A tryptophan on a loop is the landmark of this binding site, with a phenylalanine on a nearby helix and charged side chains around the two. The site belongs to a MEDS domain-containing protein from Planococcus, our target, and the design is a 63-residue minibinder. Every structure and binding effect here is inferred by computation, and none has been measured.

Target sequence: MNQKMSDFTESLRVLDYAHILYLSEQADLYIENAVTYILNGIRNGDRVLFVENPRIYPQIHKKLQQLLSAEELGLIHYVNNFDFYWRKGNFHPDAILEYFESILGAFAADGRQCRTWGHIEWASQQDIDHKIIEYETEVDRSMPQRKSISVCAYDAPRVSDSLRERLMLCHGYLMEDSSVSAISFLDERKARN

Starting binder: MTLEELLKKFEEIRKEHPEVLKKLEDPVNEEYFLNAYEQYKSIGFGDDEFFDHFIEHLYKKAK

In silico complex, binder last:
Amino acid sequence: MNQKMSDFTESLRVLDYAHILYLSEQADLYIENAVTYILNGIRNGDRVLFVENPRIYPQIHKKLQQLLSAEELGLIHYVNNFDFYWRKGNFHPDAILEYFESILGAFAADGRQCRTWGHIEWASQQDIDHKIIEYETEVDRSMPQRKSISVCAYDAPRVSDSLRERLMLCHGYLMEDSSVSAISFLDERKARN
Amino acid sequence: MTLEELLKKFEEIRKEHPEVLKKLEDPVNEEYFLNAYEQYKSIGFGDDEFFDHFIEHLYKKAK
């Protein structure tokens, strides 16, 4: 387990909200980081929304089965990331946000805090950067009120420098495979938008 | 697989599983199927593995 990542996920227990951008490069580290994040959330008593593709999900789930009881596993709500991000047959921010809200609303009924791990997917859709940013900006805007903690994970090779810069402007933390840091200019970030 | 082969396969799936498609809230058309294929190939699925998974996925959505 990455010690910096373990220390960061432990620190999430005292945050009111966090919007975390994860630019992932190595699959084995991605899996370790997702397991650490989810495990920490469950052991803190949170519900976890886990949005992940069906190739990676079984690998993470298998590790979590070795670490969690059946009752604890029941606090994890898995959604296929194609279903989550492509509900209407395209990457449509309003449709995604509506679905996200419906899931979080159901979680709130039991009084638990929610954490989200979302592996962003837009398939082969072209000219998508502005829609991705529209989505992430609205997620970021809603977090203080919702008091939610979310990791938005991207495959770094699919993220252009331009998209990366814009994503940095709508997240409070940057996570990479072996590091995490606060994005230093949150007020400047919002002024630039 | 070629586009023509994929569309023929989608028609086979529609013919073999008509009841599940009727229960879906959102339409599953050729564009949906083709985009799902590309997404699943991008994460390492083989063709037959995708078809089996896609059919199972439809039944999950229909519940």

The binder meets the target through its third and fourth helices and neighboring loops. Each round applies one or more mutations to the template, meaning the best binder so far.

## Round 1: Neighbors on helix 3

What happens when p.Glu38Phe, p.Gln39Lys and p.Tyr40Glu arrive together?

Result: Predicted affinity falls sharply, and the template stays. In the starting binder, Glu38 hydrogen-bonds to the target's Ser124, Gln39 rests against its Phe82 and Glu121, and Tyr40 lies on its Pro54 while hydrogen-bonding to Asn80. The variant cannot be placed reliably, and no single mutation can be blamed.

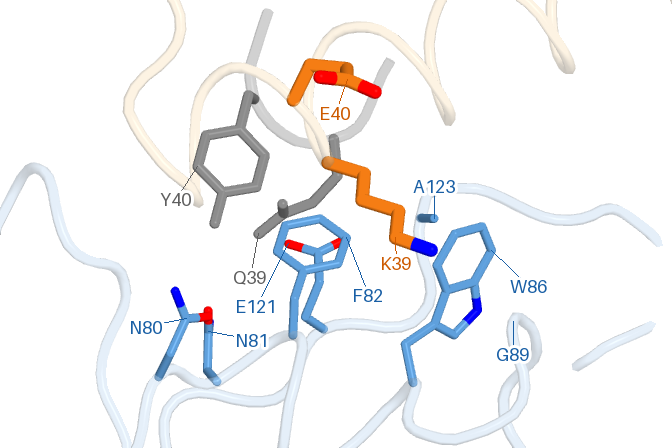
Mutations p.Gln39Lys and p.Tyr40Glu, with old side chains gray, new ones orange, and target residues, including Asn80, Phe82 and Glu121, blue. Only one of the repeated predictions is pictured each time, with dashes for its possible hydrogen bonds; the text goes by what most predictions agree on, which may be fewer bonds.

## Round 2: Three rings

How does the binder fare with p.Tyr32Val in helix 3, p.Phe45Met in a loop and p.His57Tyr in helix 4?

Result: It scores far below the template and is dropped. The original rings all touch the target: Tyr32 at Phe82, Phe45 at Pro54 and Arg55, and His57 at Asp83, with a hydrogen bond. The variant's placement is uncertain, and the separate effects are unknown.

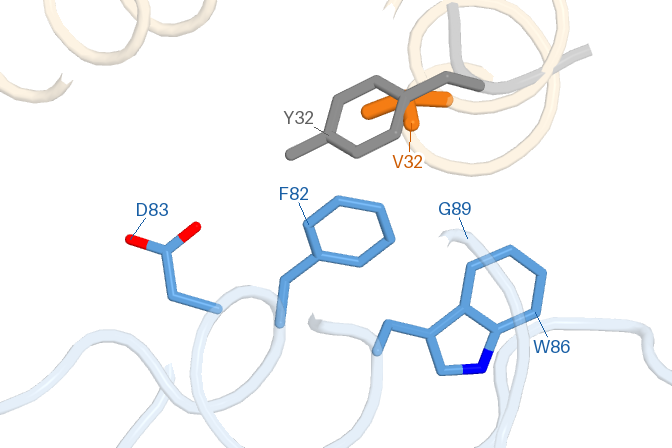
Mutation p.Tyr32Val, overlaid on the earlier pose, near target Phe82 and Trp86.

## Round 3: Tryptophan at 49

Can p.Glu49Trp usefully trade a charge on helix 4 for a large ring?

Result: No, predicted binding is much weaker. Binder Glu49 forms a salt bridge with target Arg55, whereas the tryptophan variant finds no dependable pose. Losing the charge pair is a likely cause, though bulk may contribute. Glu49 stays.

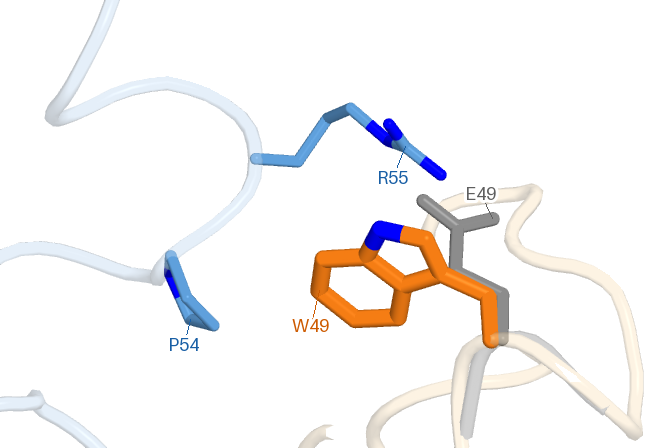
Mutation p.Glu49Trp, overlaid on the earlier pose, beside target Pro54 and Arg55.

## Round 4: Phenylalanine at 40

What follows when p.Tyr40Phe removes just a hydroxyl?

Result: The calculation disfavors it, so tyrosine remains. Phenylalanine keeps the ring that covers target Pro54 but cannot hydrogen-bond to target Asn80. The variant's pose is unclear, suggesting that this bond helps position helix 3.

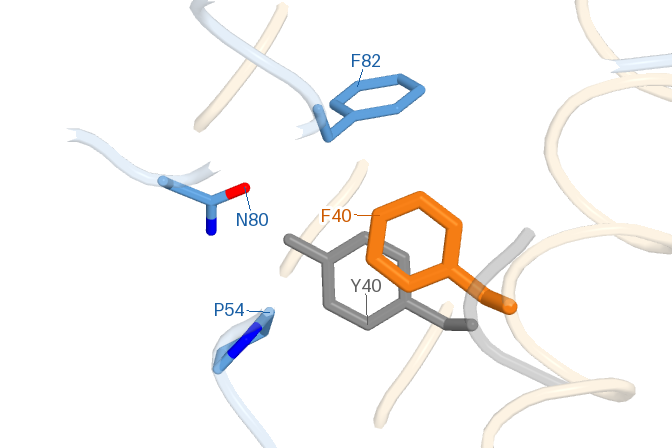
Mutation p.Tyr40Phe with target Pro54, Asn80 and Phe82.

## Round 5: Glutamate at 43

Does p.Ile43Glu suit a helix 3 position near a target arginine?

Result: The mutation is predicted to be very harmful and is discarded. Binder Ile43 nestles against target Asn53, Pro54 and Arg55; with glutamate, no convincing arrangement emerges. This spot seems to reward nonpolar packing despite the positive charge nearby, perhaps because drawing a carboxylate out of water is costly.

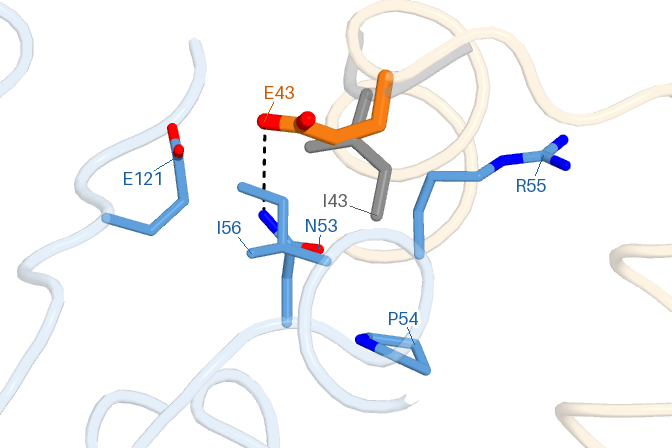
Mutation p.Ile43Glu near target Asn53, Pro54 and Arg55.

## Round 6: Isoleucine at 32

How does a branched side chain compare with a ring in p.Tyr32Ile?

Result: Predicted affinity falls, leaving the template unchanged. Binder Tyr32 leans on target Phe82, and the variant's contacts cannot be assigned with confidence. A shorter aliphatic side chain probably cannot reproduce that meeting of aromatic surfaces.

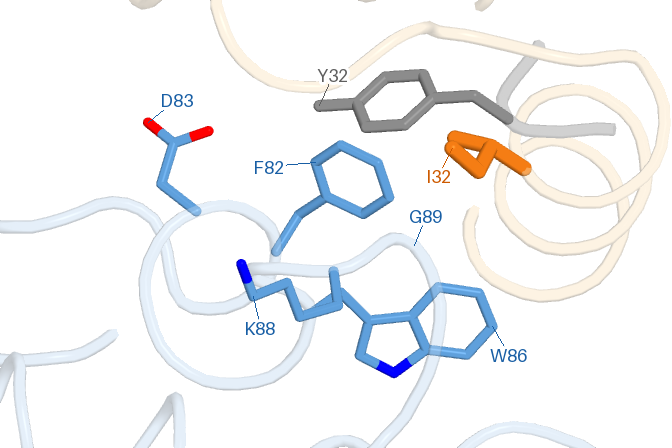
Mutation p.Tyr32Ile near target Phe82, Lys88 and Gly89.

## Round 7: Phenylalanine at 39

What does p.Gln39Phe do by replacing an amide on helix 3 with a ring?

Result: Predicted affinity rises greatly, and this becomes the template. Glutamine touches target Phe82 and Glu121. Phenylalanine keeps both and also reaches Asn81, Trp86 (the landmark tryptophan) and Trp122. It appears to fill an aromatic pocket that the smaller, polar side chain leaves partly empty.

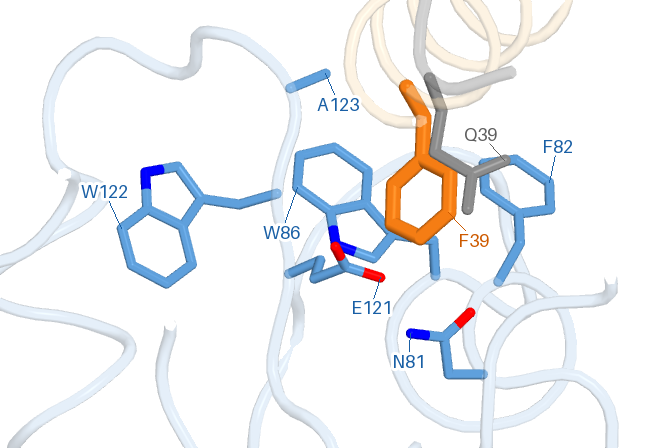
Mutation p.Gln39Phe among target Asn81, Phe82, Trp86, Glu121 and Trp122.

## Round 8: Arginine at 40

Can p.Tyr40Arg supply another kind of hydrogen-bond donor?

Result: The variant scores far below the new template and is set aside. Binder Tyr40 now touches target Phe82 as well as Pro54, still bonding to Asn80. Arginine leaves the pose unresolved, plausibly because a flexible, charged chain suits those nonpolar rings poorly.

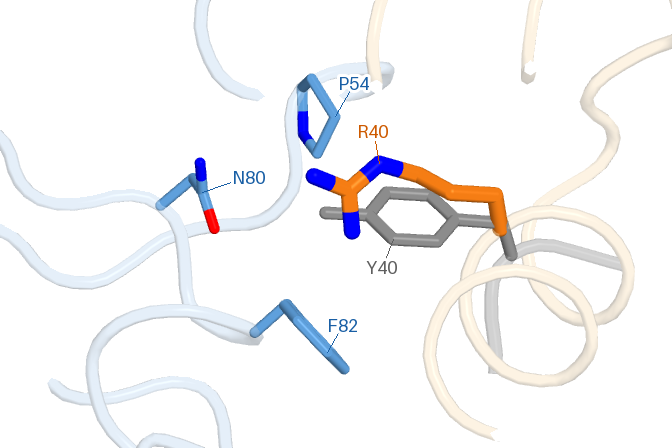
Mutation p.Tyr40Arg with target Pro54, Asn80 and Phe82.

## Round 9: Glutamine at 40

What about a neutral donor, through p.Tyr40Gln?

Result: Predicted binding is far weaker, and Tyr40 is kept. Glutamine only grazes target Pro54, Asn80 and Phe82, apparently replacing neither tyrosine's packing nor its hydrogen bond. Elsewhere, binder Gly44 loses its backbone hydrogen bond to target Arg55, and binder Lys61 comes close to the similarly charged target Arg87.

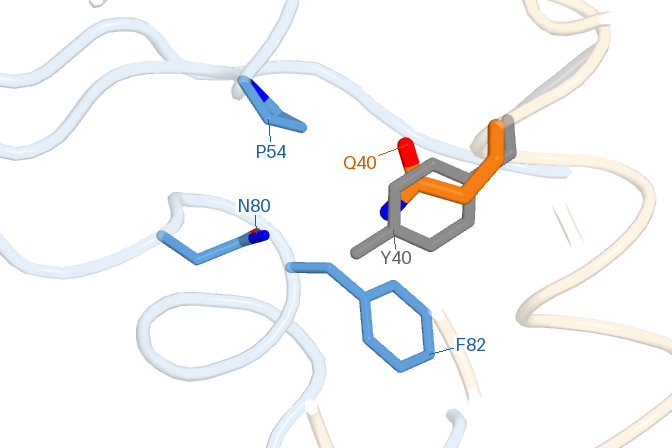
Mutation p.Tyr40Gln beside target Pro54, Asn80 and Phe82.

## Round 10: A loop and two helices

How do p.Asp26Tyr in a loop, p.Lys41Thr in helix 3 and p.His57Asn in helix 4 act together?

Result: The combination is predicted to be helpful, and all three join the template. Binder position 26 exchanges a salt bridge with target Lys88 for packing against Arg87 and Lys88, whose long side chains can lie along a ring. Binder Asn57 hydrogen-bonds to target Asp83, which histidine merely touches in the preceding template, and binder Lys61 gains packing and a salt bridge with that aspartate. Position 41 has no lasting target contact before or after. The credit belongs to the set.

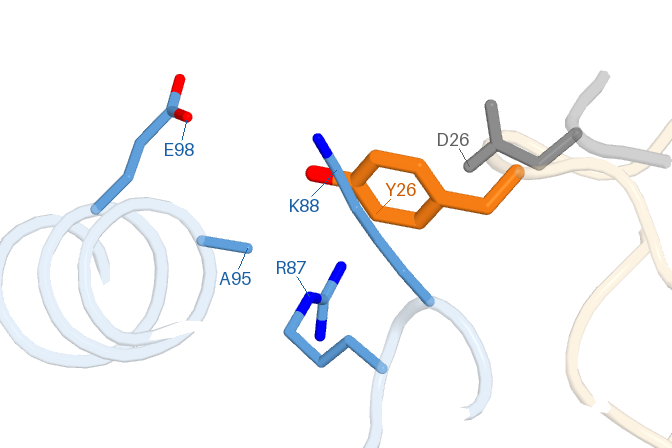
Mutation p.Asp26Tyr near target Arg87 and Lys88.

## Round 11: Arginine in a new setting

Does p.Tyr40Arg behave differently on the updated template?

Result: It is again strongly disfavored by the calculation, and dropped. Tyrosine's contacts with target Pro54, Phe82 and Asn80 give way to an uncertain pose. The mutations elsewhere apparently do not compensate.

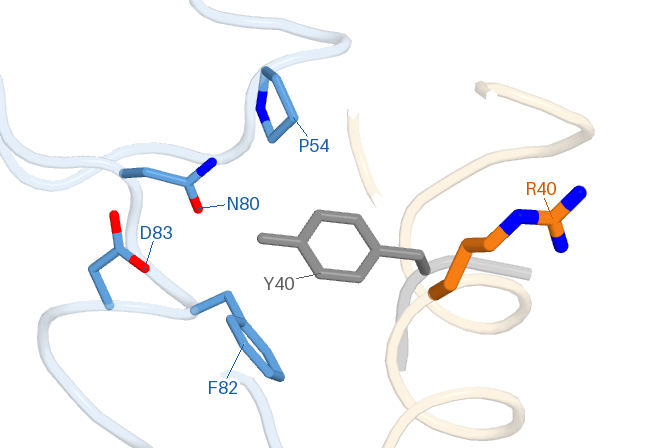
Mutation p.Tyr40Arg with target Pro54, Asn80, Phe82 and Asp83.

## Round 12: Isoleucine at 40

Can a purely nonpolar side chain serve, as in p.Tyr40Ile?

Result: Predicted affinity falls steeply, so the template stands. Unlike tyrosine, isoleucine makes no consistent target contact, and the binder shifts. Binder Tyr26 leaves target Lys88, Tyr32 trades target Gly89 for a hydrogen bond to Asp83, Asn35 moves from target Trp86 to Gly89, and Ser42 meets target Ala123. Hydrophobicity alone seems insufficient to hold helix 3 in place.

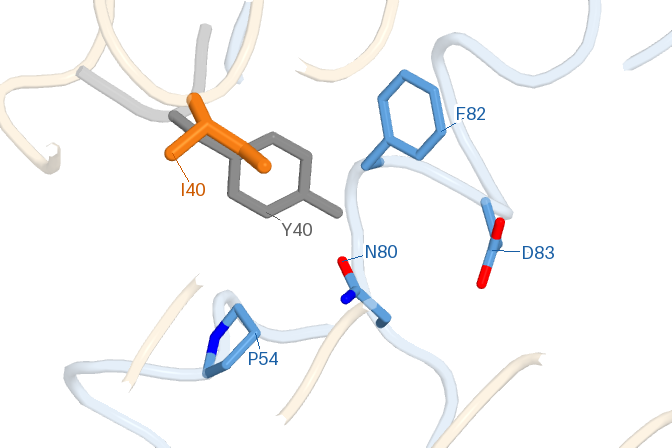
Mutation p.Tyr40Ile beside target Pro54, Asn80, Phe82 and Asp83.

## Round 13: Tyrosine at 39

What does an added hydroxyl bring in p.Phe39Tyr?

Result: Predicted binding is weaker, and Phe39 stays. Tyrosine hydrogen-bonds to target Asn81 and still touches Phe82 and Glu121, but gives up Trp86 and Trp122. Binder Lys61 also stops packing against target Asp83. The new bond probably does not repay the lost tryptophan contacts.

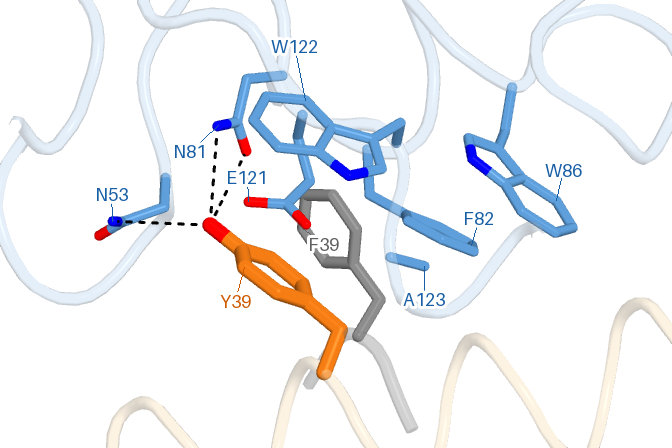
Mutation p.Phe39Tyr among target Asn81, Phe82, Trp86 and Trp122.

## Round 14: Methionine at 55

Does p.Ile55Met, on helix 4, make a difference?

Result: It is predicted to be harmless, scoring about level with the template, and is not adopted. Neither side chain steadily engages the target, which may explain the indifference. Binder Lys61 loses its packing against target Asp83 here too, at no evident cost.

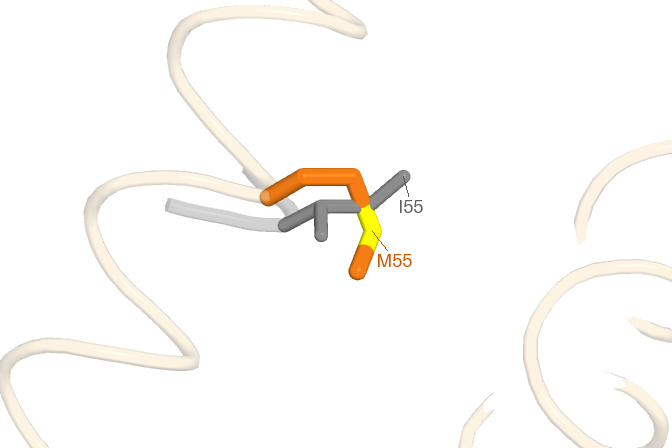
Mutation p.Ile55Met, with no target residue near enough to draw.

## Round 15: Helix 3 and the following loop

What comes of combining p.Glu38Ser, p.Phe39Arg and p.Gly44Tyr?

Result: This design scores far below the template and is discarded. In the template, Glu38 touches target Ala123 and hydrogen-bonds to Ser124 at both backbone and side chain, Phe39 occupies the aromatic pocket, and the Gly44 backbone bonds to target Arg55. The variant has no trustworthy pose. A charge in the pocket is a plausible problem, but its effect is not isolated.

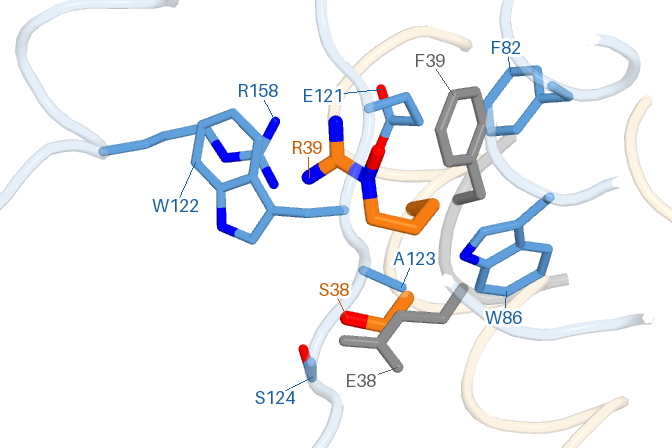
Mutations p.Phe39Arg and p.Glu38Ser near target Phe82, Trp86, Trp122 and Ser124.

## Round 16: Tyrosine at 61

Is a ring preferable to a charge late in helix 4, with p.Lys61Tyr?

Result: Predicted affinity falls, and lysine is retained. Both side chains rest against target Asp83, but tyrosine offers a neutral hydrogen bond where lysine forms a salt bridge. The opposite charge appears to be worth more here.

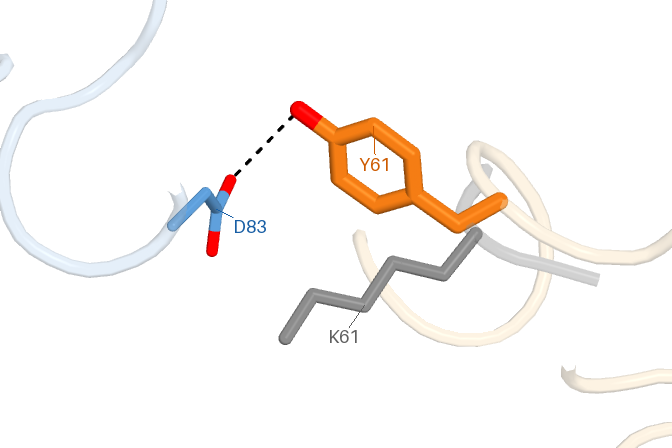
Mutation p.Lys61Tyr beside target Asp83.

## Round 17: Phenylalanine at 53

How does swapping one ring for another on helix 4 fare, with p.His53Phe?

Result: Predicted binding is stronger, and the mutation is carried forward. Histidine only brushes target Pro54 and Asn80, whereas phenylalanine settles against Pro54. Aromatic faces often pair well with proline, and the larger, less polar ring likely covers it better.

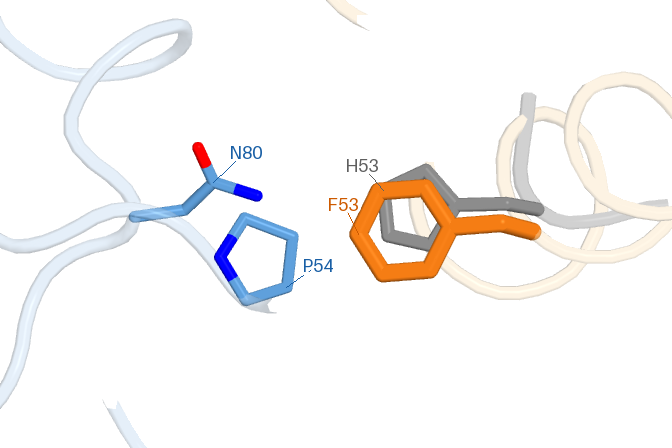
Mutation p.His53Phe with target Pro54 and Asn80.

## What the predictions favor

The best design comes from round 17 and scores far above the start, with a confidently predicted interface. It carries p.Asp26Tyr, p.Gln39Phe, p.Lys41Thr, p.His53Phe and p.His57Asn.

Final binder: MTLEELLKKFEEIRKEHPEVLKKLEYPVNEEYFLNAYEFYTSIGFGDDEFFDFFIENLYKKAK

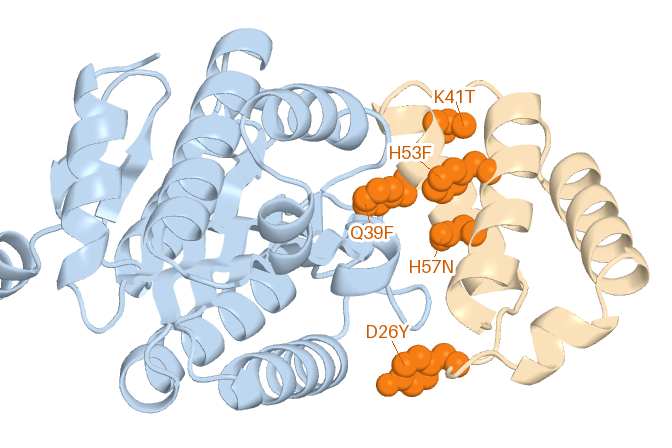
The final complex, with the target pale blue, the binder pale orange and side chains that differ from the start as orange spheres.

The predictions favor an aromatic center on the binder. Phenylalanine is preferred at 39, among the target's Phe82, Trp86 and Trp122. Tyrosine is preferred at 40, offering a ring to target Pro54 and Phe82 and a hydroxyl to Asn80. Around them, binder Tyr32 meets target Phe82, Phe53 covers target Pro54, and nonpolar Ile43 sits against target Asn53.

At the edges, the calculation favors complementary charges: binder Glu49 opposite target Arg55, and binder Lys61 opposite target Asp83. The model also includes packing by binder Tyr26 and Phe45 and hydrogen bonds from Glu38, Gly44 and Asn57, though none of these positions is tested alone.

The changes predicted to be harmful are those that remove the ring or hydroxyl at 40, add a hydroxyl to Phe39, make 32 aliphatic, put an acid at 43, or exchange the salt bridge at 49 or 61 for a ring.